Antibody Fv design against riboflavin synthase

The Fv covers a highly charged surface of riboflavin synthase from candidate-phyla bacteria, made up of several strands, their adjoining loops and part of a helix. Acidic and basic side chains lie close together there. All structures and outcomes here come from computation, not measurement, and may be mistaken.

Target sequence: MFTGIIEEKGKIVSISRAKIQKITIRSDLEVQKGDSIAIQGICFTITEMAKSGFTVDVMRQTRGVTTLNQWRVGDYVNLERSLRISDRLGGHIMLGHVDEAGKLVRIKSNEYFFRMKSGNRPYVVPKGSVGINGVSLTIASIANTVFSVSLIPHTLNNTTLGLLRTGVLVNIEYDYLVKVLRKL

Starting design: VH: EVQLVESGGGLVQPGGSLRLSCAASGFTIIGEVIHWVRQAPGKGLEWVARIDLSRKFTRYADSVKGRFTISADTSKNTAYLQMNSLRAEDTAVYYCARTGPQGYGARYIFHYWGQGTLVTVSS VL: DIQMTQSPSSLSASVGDRVTITCRASQDDNLFYPNPVAWYQQKPGKAPKLLIYWAYALRSGVPSRFSGSGSGTDFTLTISSLQPEDFATYYCQQFRRRPLTFGQGTKVEIK

Binder residues carry H: for the heavy chain or L: for the light chain, and target residues have no prefix. Numbering is sequential along each chain. Each design is compared with the working design, the best so far, which is initially the starting Fv.

1. H:Glu32→Tyr/H:Gln102→Arg. In CDR-H1, H:Glu32 has no lasting target contact, while H:Gln102 in CDR-H3 hydrogen-bonds to the Arg88 backbone. Predicted binding is stronger, and this becomes the working design. H:Arg102 forms salt bridges with Glu7, Glu80 and Asp87 and hydrogen-bonds to the Arg81 backbone. H:Arg107, H:Tyr108 and L:Arg98 also gain polar contacts with Asp28. Since H:Tyr32 stays off the target, a positive charge in the acidic cluster is the likelier cause, though the substitutions are not tested separately.

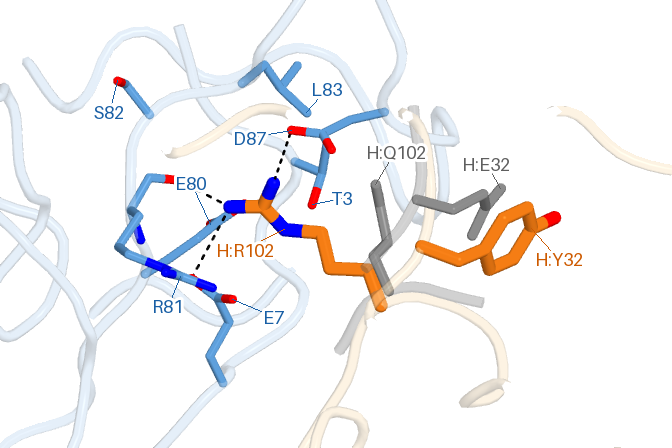
H:Gln102→Arg and H:Glu32→Tyr, with old side chains in gray, new ones in orange, and target residues including Glu7, Glu80 and Asp87 in blue. Throughout, dashed lines are the polar contacts of just the one model drawn; the text counts only contacts that most of the models share.

2. H:Arg55→Tyr/H:Phe57→Trp/H:Gly103→Ala. In CDR-H2, H:Arg55 lies against the like-charged Arg81 and Arg84, hydrogen-bonds to the Ser82 backbone and pairs with Asp87, while H:Phe57 rests on Glu30 and Val31. H:Gly103 in CDR-H3 grazes Ile5, Ile6 and Glu7. The variant scores far below the working design and is dropped. It cannot be placed reliably on the target, so its contacts offer no explanation. Lost polar bonds and added bulk are both possibilities.

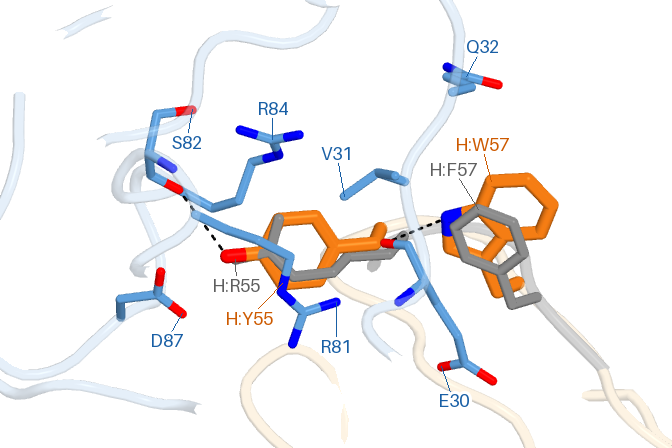
H:Arg55→Tyr and H:Phe57→Trp, shown with Glu30, Val31, Arg81, Arg84 and Asp87.

3. H:Gly31→Ser/L:Leu31→Gly. H:Gly31 in CDR-H1 only brushes Ser86, and L:Leu31 in CDR-L1 has similarly faint contact with Tyr76. The modelled interface improves, and both substitutions are kept. H:Ser31 hydrogen-bonds to the Ser86 backbone, the backbones of L:Gly31 and L:Asn30 bond to Arg26, and L:Phe32 settles against Glu8 and Asp28. The added hydroxyl may secure one edge of the interface while glycine lets CDR-L1 fit more closely.

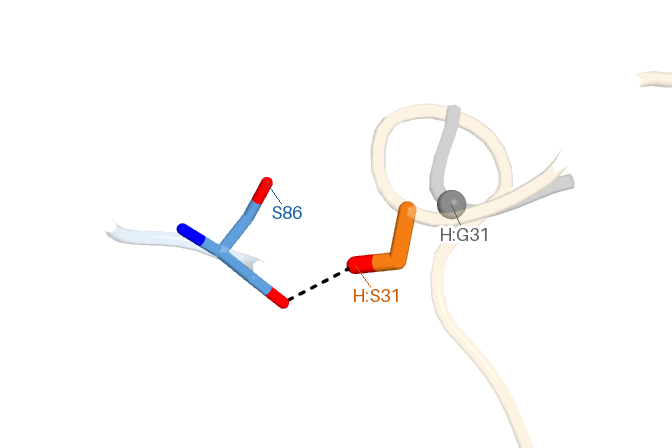
H:Gly31→Ser, shown with Ser86.

4. H:Ser54→Gly/H:Arg55→Asn. Both CDR-H2 residues lean on Arg84, and H:Arg55 also contacts Arg81 and the Ser82 backbone. Predicted binding is reduced, so the working design stands. H:Gly54 hardly reaches Arg84, and H:Asn55 bonds to the Glu30 backbone instead. H:Asp52 gains a salt bridge to Arg81, but H:Arg102 loses its packing against Asp87. The lost packing seems to outweigh any relief of charge repulsion.

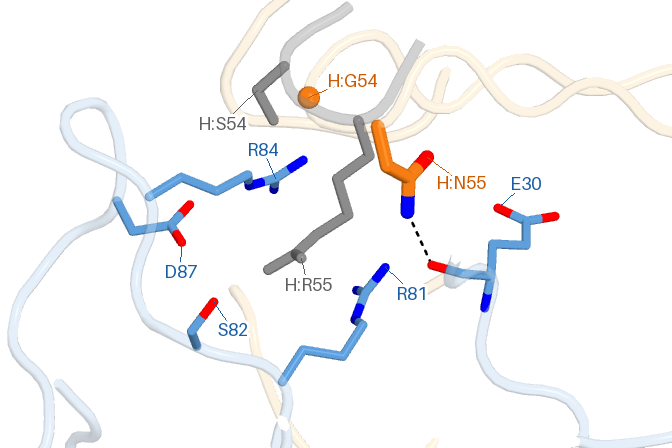
H:Ser54→Gly and H:Arg55→Asn, shown with Glu30, Arg81, Ser82 and Arg84.

5. H:Gly103→Glu/H:Arg107→Tyr. H:Gly103 skims Ile5 through Glu7. Further along CDR-H3, H:Arg107 holds Asp28 by a salt bridge and a hydrogen bond to its backbone, and lies on Leu29 near Arg81. The pair is expected to hurt and is not kept. H:Glu103 adds no firm contact, while H:Tyr107 bonds to Glu7 and rests on Arg81. H:Tyr108 loses its bond to Asp28, and H:Arg102 its packing against Leu83 and Asp87. A looser hold on Asp28 probably contributes, since neutral tyrosine cannot replace the salt bridge.

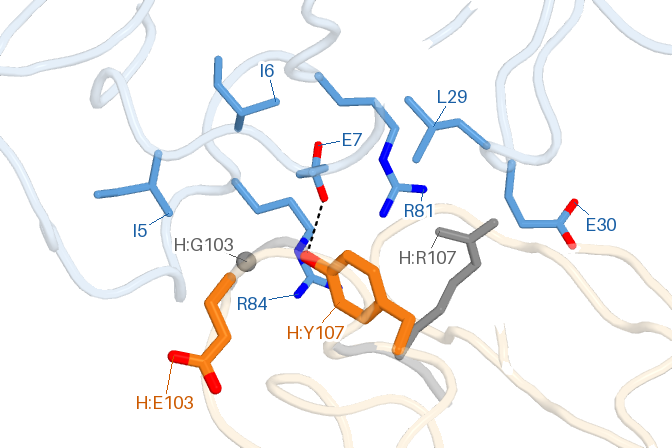
H:Gly103→Glu and H:Arg107→Tyr, shown with Ile5, Glu7, Leu29 and Arg81.

6. H:Gly103→Lys/H:Arg107→Tyr/L:Asn30→Asp. H:Gly103 sits lightly by Ile5 through Glu7, H:Arg107 engages Asp28 and Leu29, and the backbone of L:Asn30 in CDR-L1 bonds to Arg26. The modelled interface deteriorates sharply, and the design is discarded. H:Lys103 lies against Ile5 and L:Asp30 pairs with Arg26, but H:Tyr107 makes only glancing contacts and H:Tyr108 lets go of Asp28. The new salt bridge apparently cannot offset the disruption in CDR-H3.

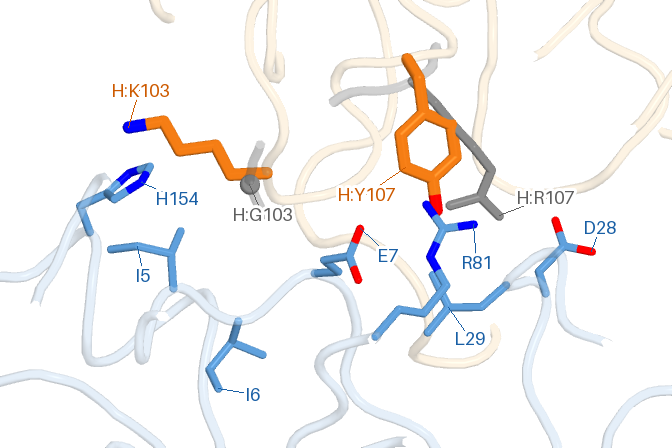
H:Gly103→Lys and H:Arg107→Tyr, shown with Ile5, Glu7, Asp28 and Arg81.

7. H:Arg55→Trp/H:Arg102→Trp. H:Arg55 contacts Arg81, Ser82 and Arg84, while H:Arg102 bridges Glu7, Glu80 and Asp87. Predicted binding is much weaker, and neither substitution is retained. No dependable bound arrangement emerges. A bulky neutral ring would plausibly suit the acidic cluster poorly, but either position could be responsible.

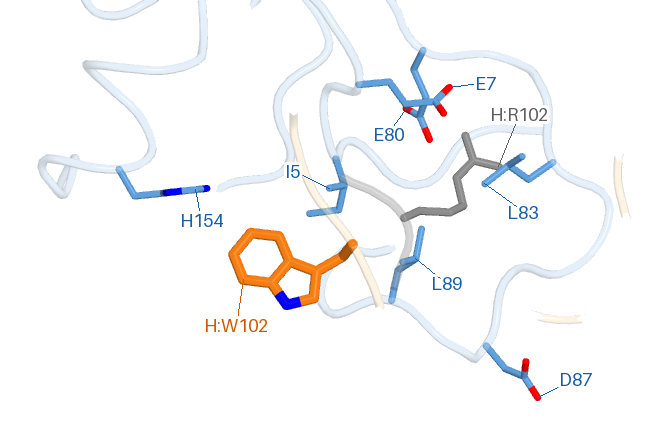
H:Arg102→Trp, shown with Glu7, Glu80, Leu83 and Asp87.

8. H:Gly103→Lys/H:Arg107→Tyr. This is design 6 without its light-chain substitution, again replacing the glycine near Ile5 and the arginine on Asp28. It scores far below the working design and is set aside. H:Tyr107 bonds to Glu7 and Arg81 and touches Leu29, yet H:Lys103 scarcely meets the target and H:Tyr108 loses Asp28. The large drop therefore does not require L:Asp30. Design 5 differs only in having H:Glu103, which suggests that lysine is the less tolerated of the two alongside H:Tyr107.

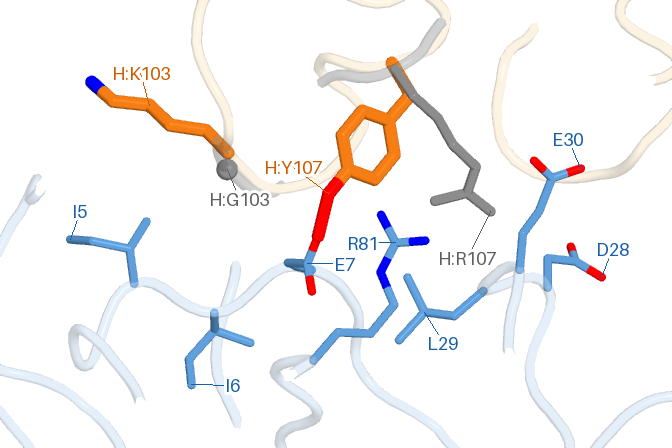
H:Gly103→Lys and H:Arg107→Tyr, shown with Glu7, Asp28, Leu29 and Arg81.

9. H:Val33→Pro/H:Pro101→Asp/H:Arg107→Tyr. Neither H:Val33 in CDR-H1 nor H:Pro101 in CDR-H3 touches the target consistently, whereas H:Arg107 holds Asp28 and Leu29. Predicted binding is weaker, leaving the working design unchanged. H:Pro33 makes no lasting contact, H:Asp101 just reaches Arg88, and H:Tyr107 bonds to Arg84. H:Tyr108 releases Asp28, and the backbone bond of L:Asn30 shifts from Arg26 to Tyr76. The losses at Asp28 are again a likely cost.

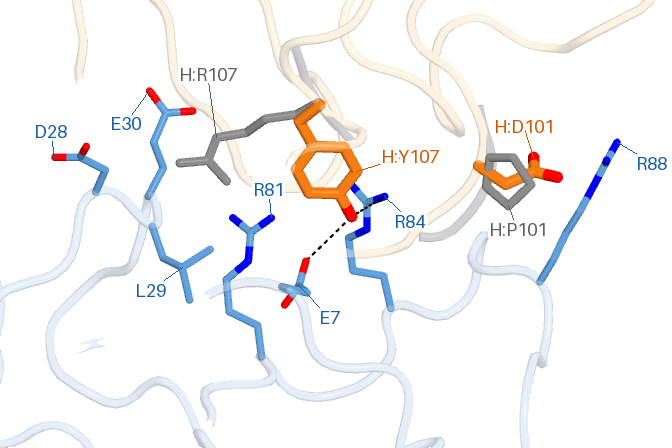
H:Pro101→Asp and H:Arg107→Tyr, shown with Asp28, Arg84 and Arg88.

10. H:Ser54→Asp/H:Arg102→Glu. H:Ser54 rests against Arg84, and H:Arg102 occupies the acidic cluster. Together the substitutions are expected to hurt greatly, and they are dropped. H:Asp54 gains a salt bridge to Arg84, but H:Glu102 keeps none of the arginine's bridges and puts a negative charge beside Asp87. Contacts from H:Ser31, H:Arg107 and H:Tyr108 also disappear. Charge reversal at H:102 is the most plausible cause.

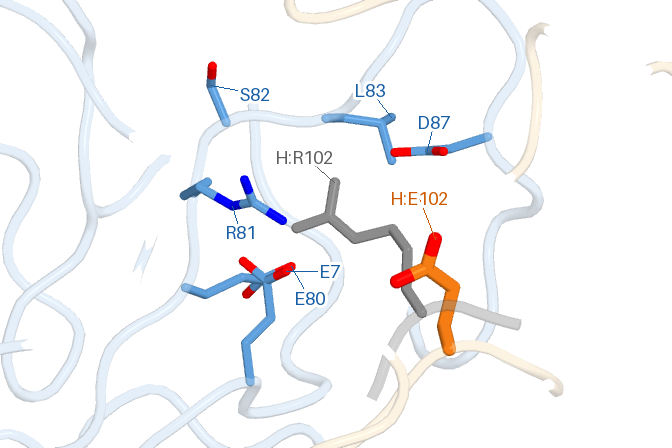
H:Arg102→Glu, shown with Glu7, Glu80 and Asp87.

11. H:Arg50→Ile/H:Ser54→Lys/H:Tyr108→Gln. In CDR-H2, H:Arg50 pairs with Glu30 and H:Ser54 touches Arg84, while H:Tyr108 in CDR-H3 both bonds to and lies against Asp28. Predicted binding is greatly reduced, and the working design stays. The variant's position on the target is too uncertain to read contacts from. Removing partners of Glu30 and Asp28 could matter, as could placing lysine next to Arg84.

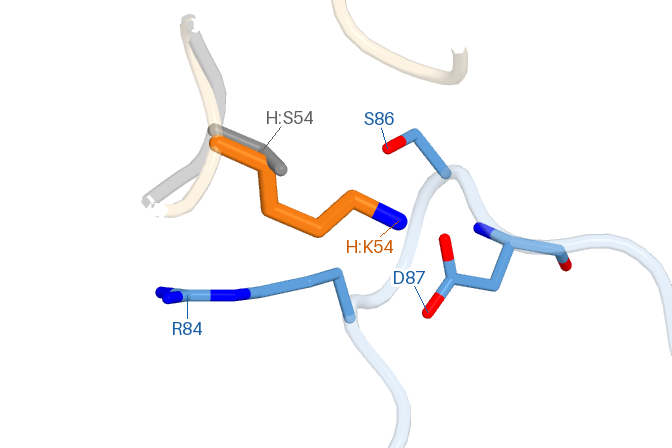
H:Ser54→Lys, with the variant laid onto the working design's pose, shown with Arg84, Ser86 and Asp87.

12. H:Val33→Asp/H:Arg107→Tyr. H:Val33 has no regular target partner, and H:Arg107 contacts Asp28 and Leu29. The modelled interface deteriorates, so neither is adopted. H:Asp33 finds no partner either, and H:Tyr107 turns to Glu7 and Arg81. H:Tyr108 loses packing against Asp28, H:Arg102 loses packing against Asp87, and L:Gly31 no longer bonds to Arg26. The tyrosine's new contacts appear to be a poor exchange.

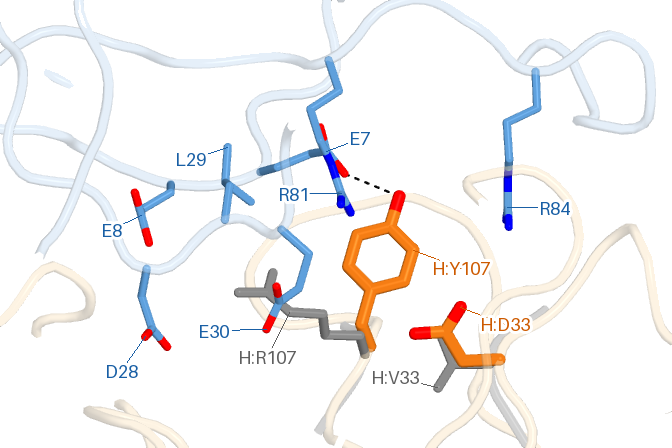
H:Val33→Asp and H:Arg107→Tyr, shown with Glu7, Asp28, Leu29 and Arg81.

13. H:Val33→Pro/H:Pro101→Asp/H:Phe110→Leu. None of the old residues, including H:Phe110 in CDR-H3, keeps contact with the target. The variant scores above the working design and replaces it. H:Asp101 forms a salt bridge with Arg88 and H:Phe57 gains packing against Gln32, while H:Pro33 and H:Leu110 remain without partners. The new charge pair may explain the gain, although the other substitutions could shape the loops. Design 9 shares H:Pro33 and H:Asp101, so the difference lies in keeping H:Arg107, adding H:Leu110, or both.

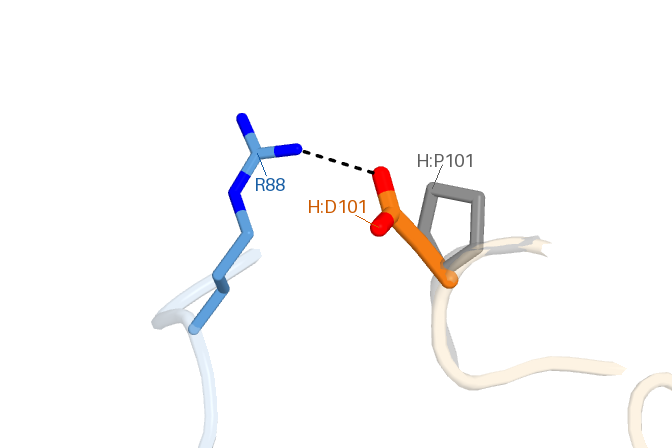
H:Pro101→Asp, shown with Arg88.

14. H:Arg107→Tyr/L:Asn30→Asp. H:Arg107 still engages Asp28 and Leu29, and the L:Asn30 backbone bonds to Arg26. Predicted binding is weaker, and the pair is not carried forward. L:Asp30 makes salt bridges with Lys11 and Arg26, but H:Tyr107 merely rests on Arg81. Asp28 gains packing from L:Arg98 while losing contacts from H:Arg107, H:Tyr108 and L:Tyr33, which probably costs more than the new bridges return.

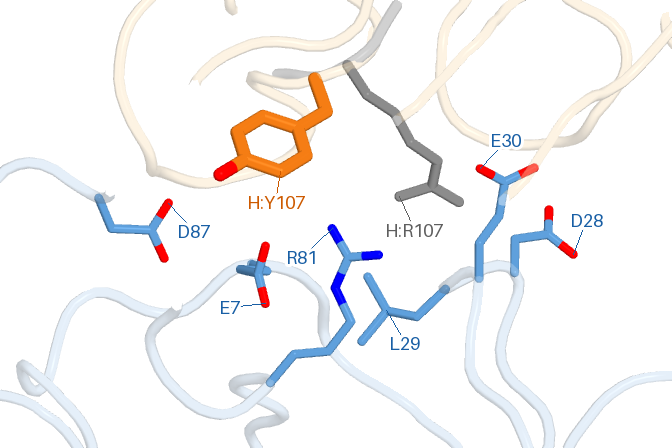
H:Arg107→Tyr, shown with Asp28, Leu29 and Arg81.

Design 13 is the best overall, combining H:Gly31→Ser/H:Glu32→Tyr/H:Val33→Pro/H:Pro101→Asp/H:Gln102→Arg/H:Phe110→Leu/L:Leu31→Gly. Its predicted binding is much stronger than that of the starting Fv, and confidence in its modelled interface is moderate.

Final design: VH: EVQLVESGGGLVQPGGSLRLSCAASGFTIISYPIHWVRQAPGKGLEWVARIDLSRKFTRYADSVKGRFTISADTSKNTAYLQMNSLRAEDTAVYYCARTGDRGYGARYILHYWGQGTLVTVSS VL: DIQMTQSPSSLSASVGDRVTITCRASQDDNGFYPNPVAWYQQKPGKAPKLLIYWAYALRSGVPSRFSGSGSGTDFTLTISSLQPEDFATYYCQQFRRRPLTFGQGTKVEIK

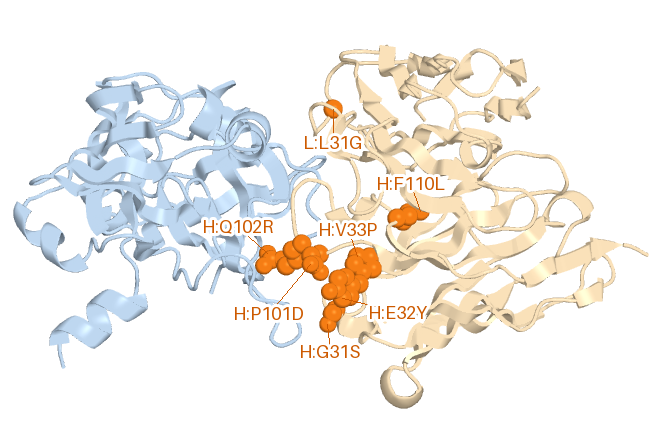
The whole final complex, with the target in pale blue, the binder in pale orange and side chains that differ from the start as orange spheres.

Against this target, the predictions favor arginines facing the acidic groups: H:Arg102 at Glu7 and Glu80, H:Arg107 and L:Arg98 at Asp28, and H:Arg50 and H:Arg59 at Glu30. Aromatic side chains complete these sites, with H:Tyr108, L:Phe32 and L:Tyr33 around Asp28 and H:Phe57 over Glu30 through Gln32. The favored designs also bring in an acid at H:101 for Arg88, a small hydrogen-bonding side chain at H:31 for Ser86 and glycine at L:31 beside Arg26, each alongside other substitutions.

The predictions disfavor glutamate or tryptophan at H:102 and tyrosine at H:107. They also lean toward keeping H:Arg55, despite its basic neighbors, and H:Gly103, next to where the CDR-H3 backbone pairs with Ile6 and Glu7. None of these positions is changed alone, so the preferences are inferred from combinations. A new salt bridge is not expected to pay for a weakened hold on Asp28 or the acidic cluster.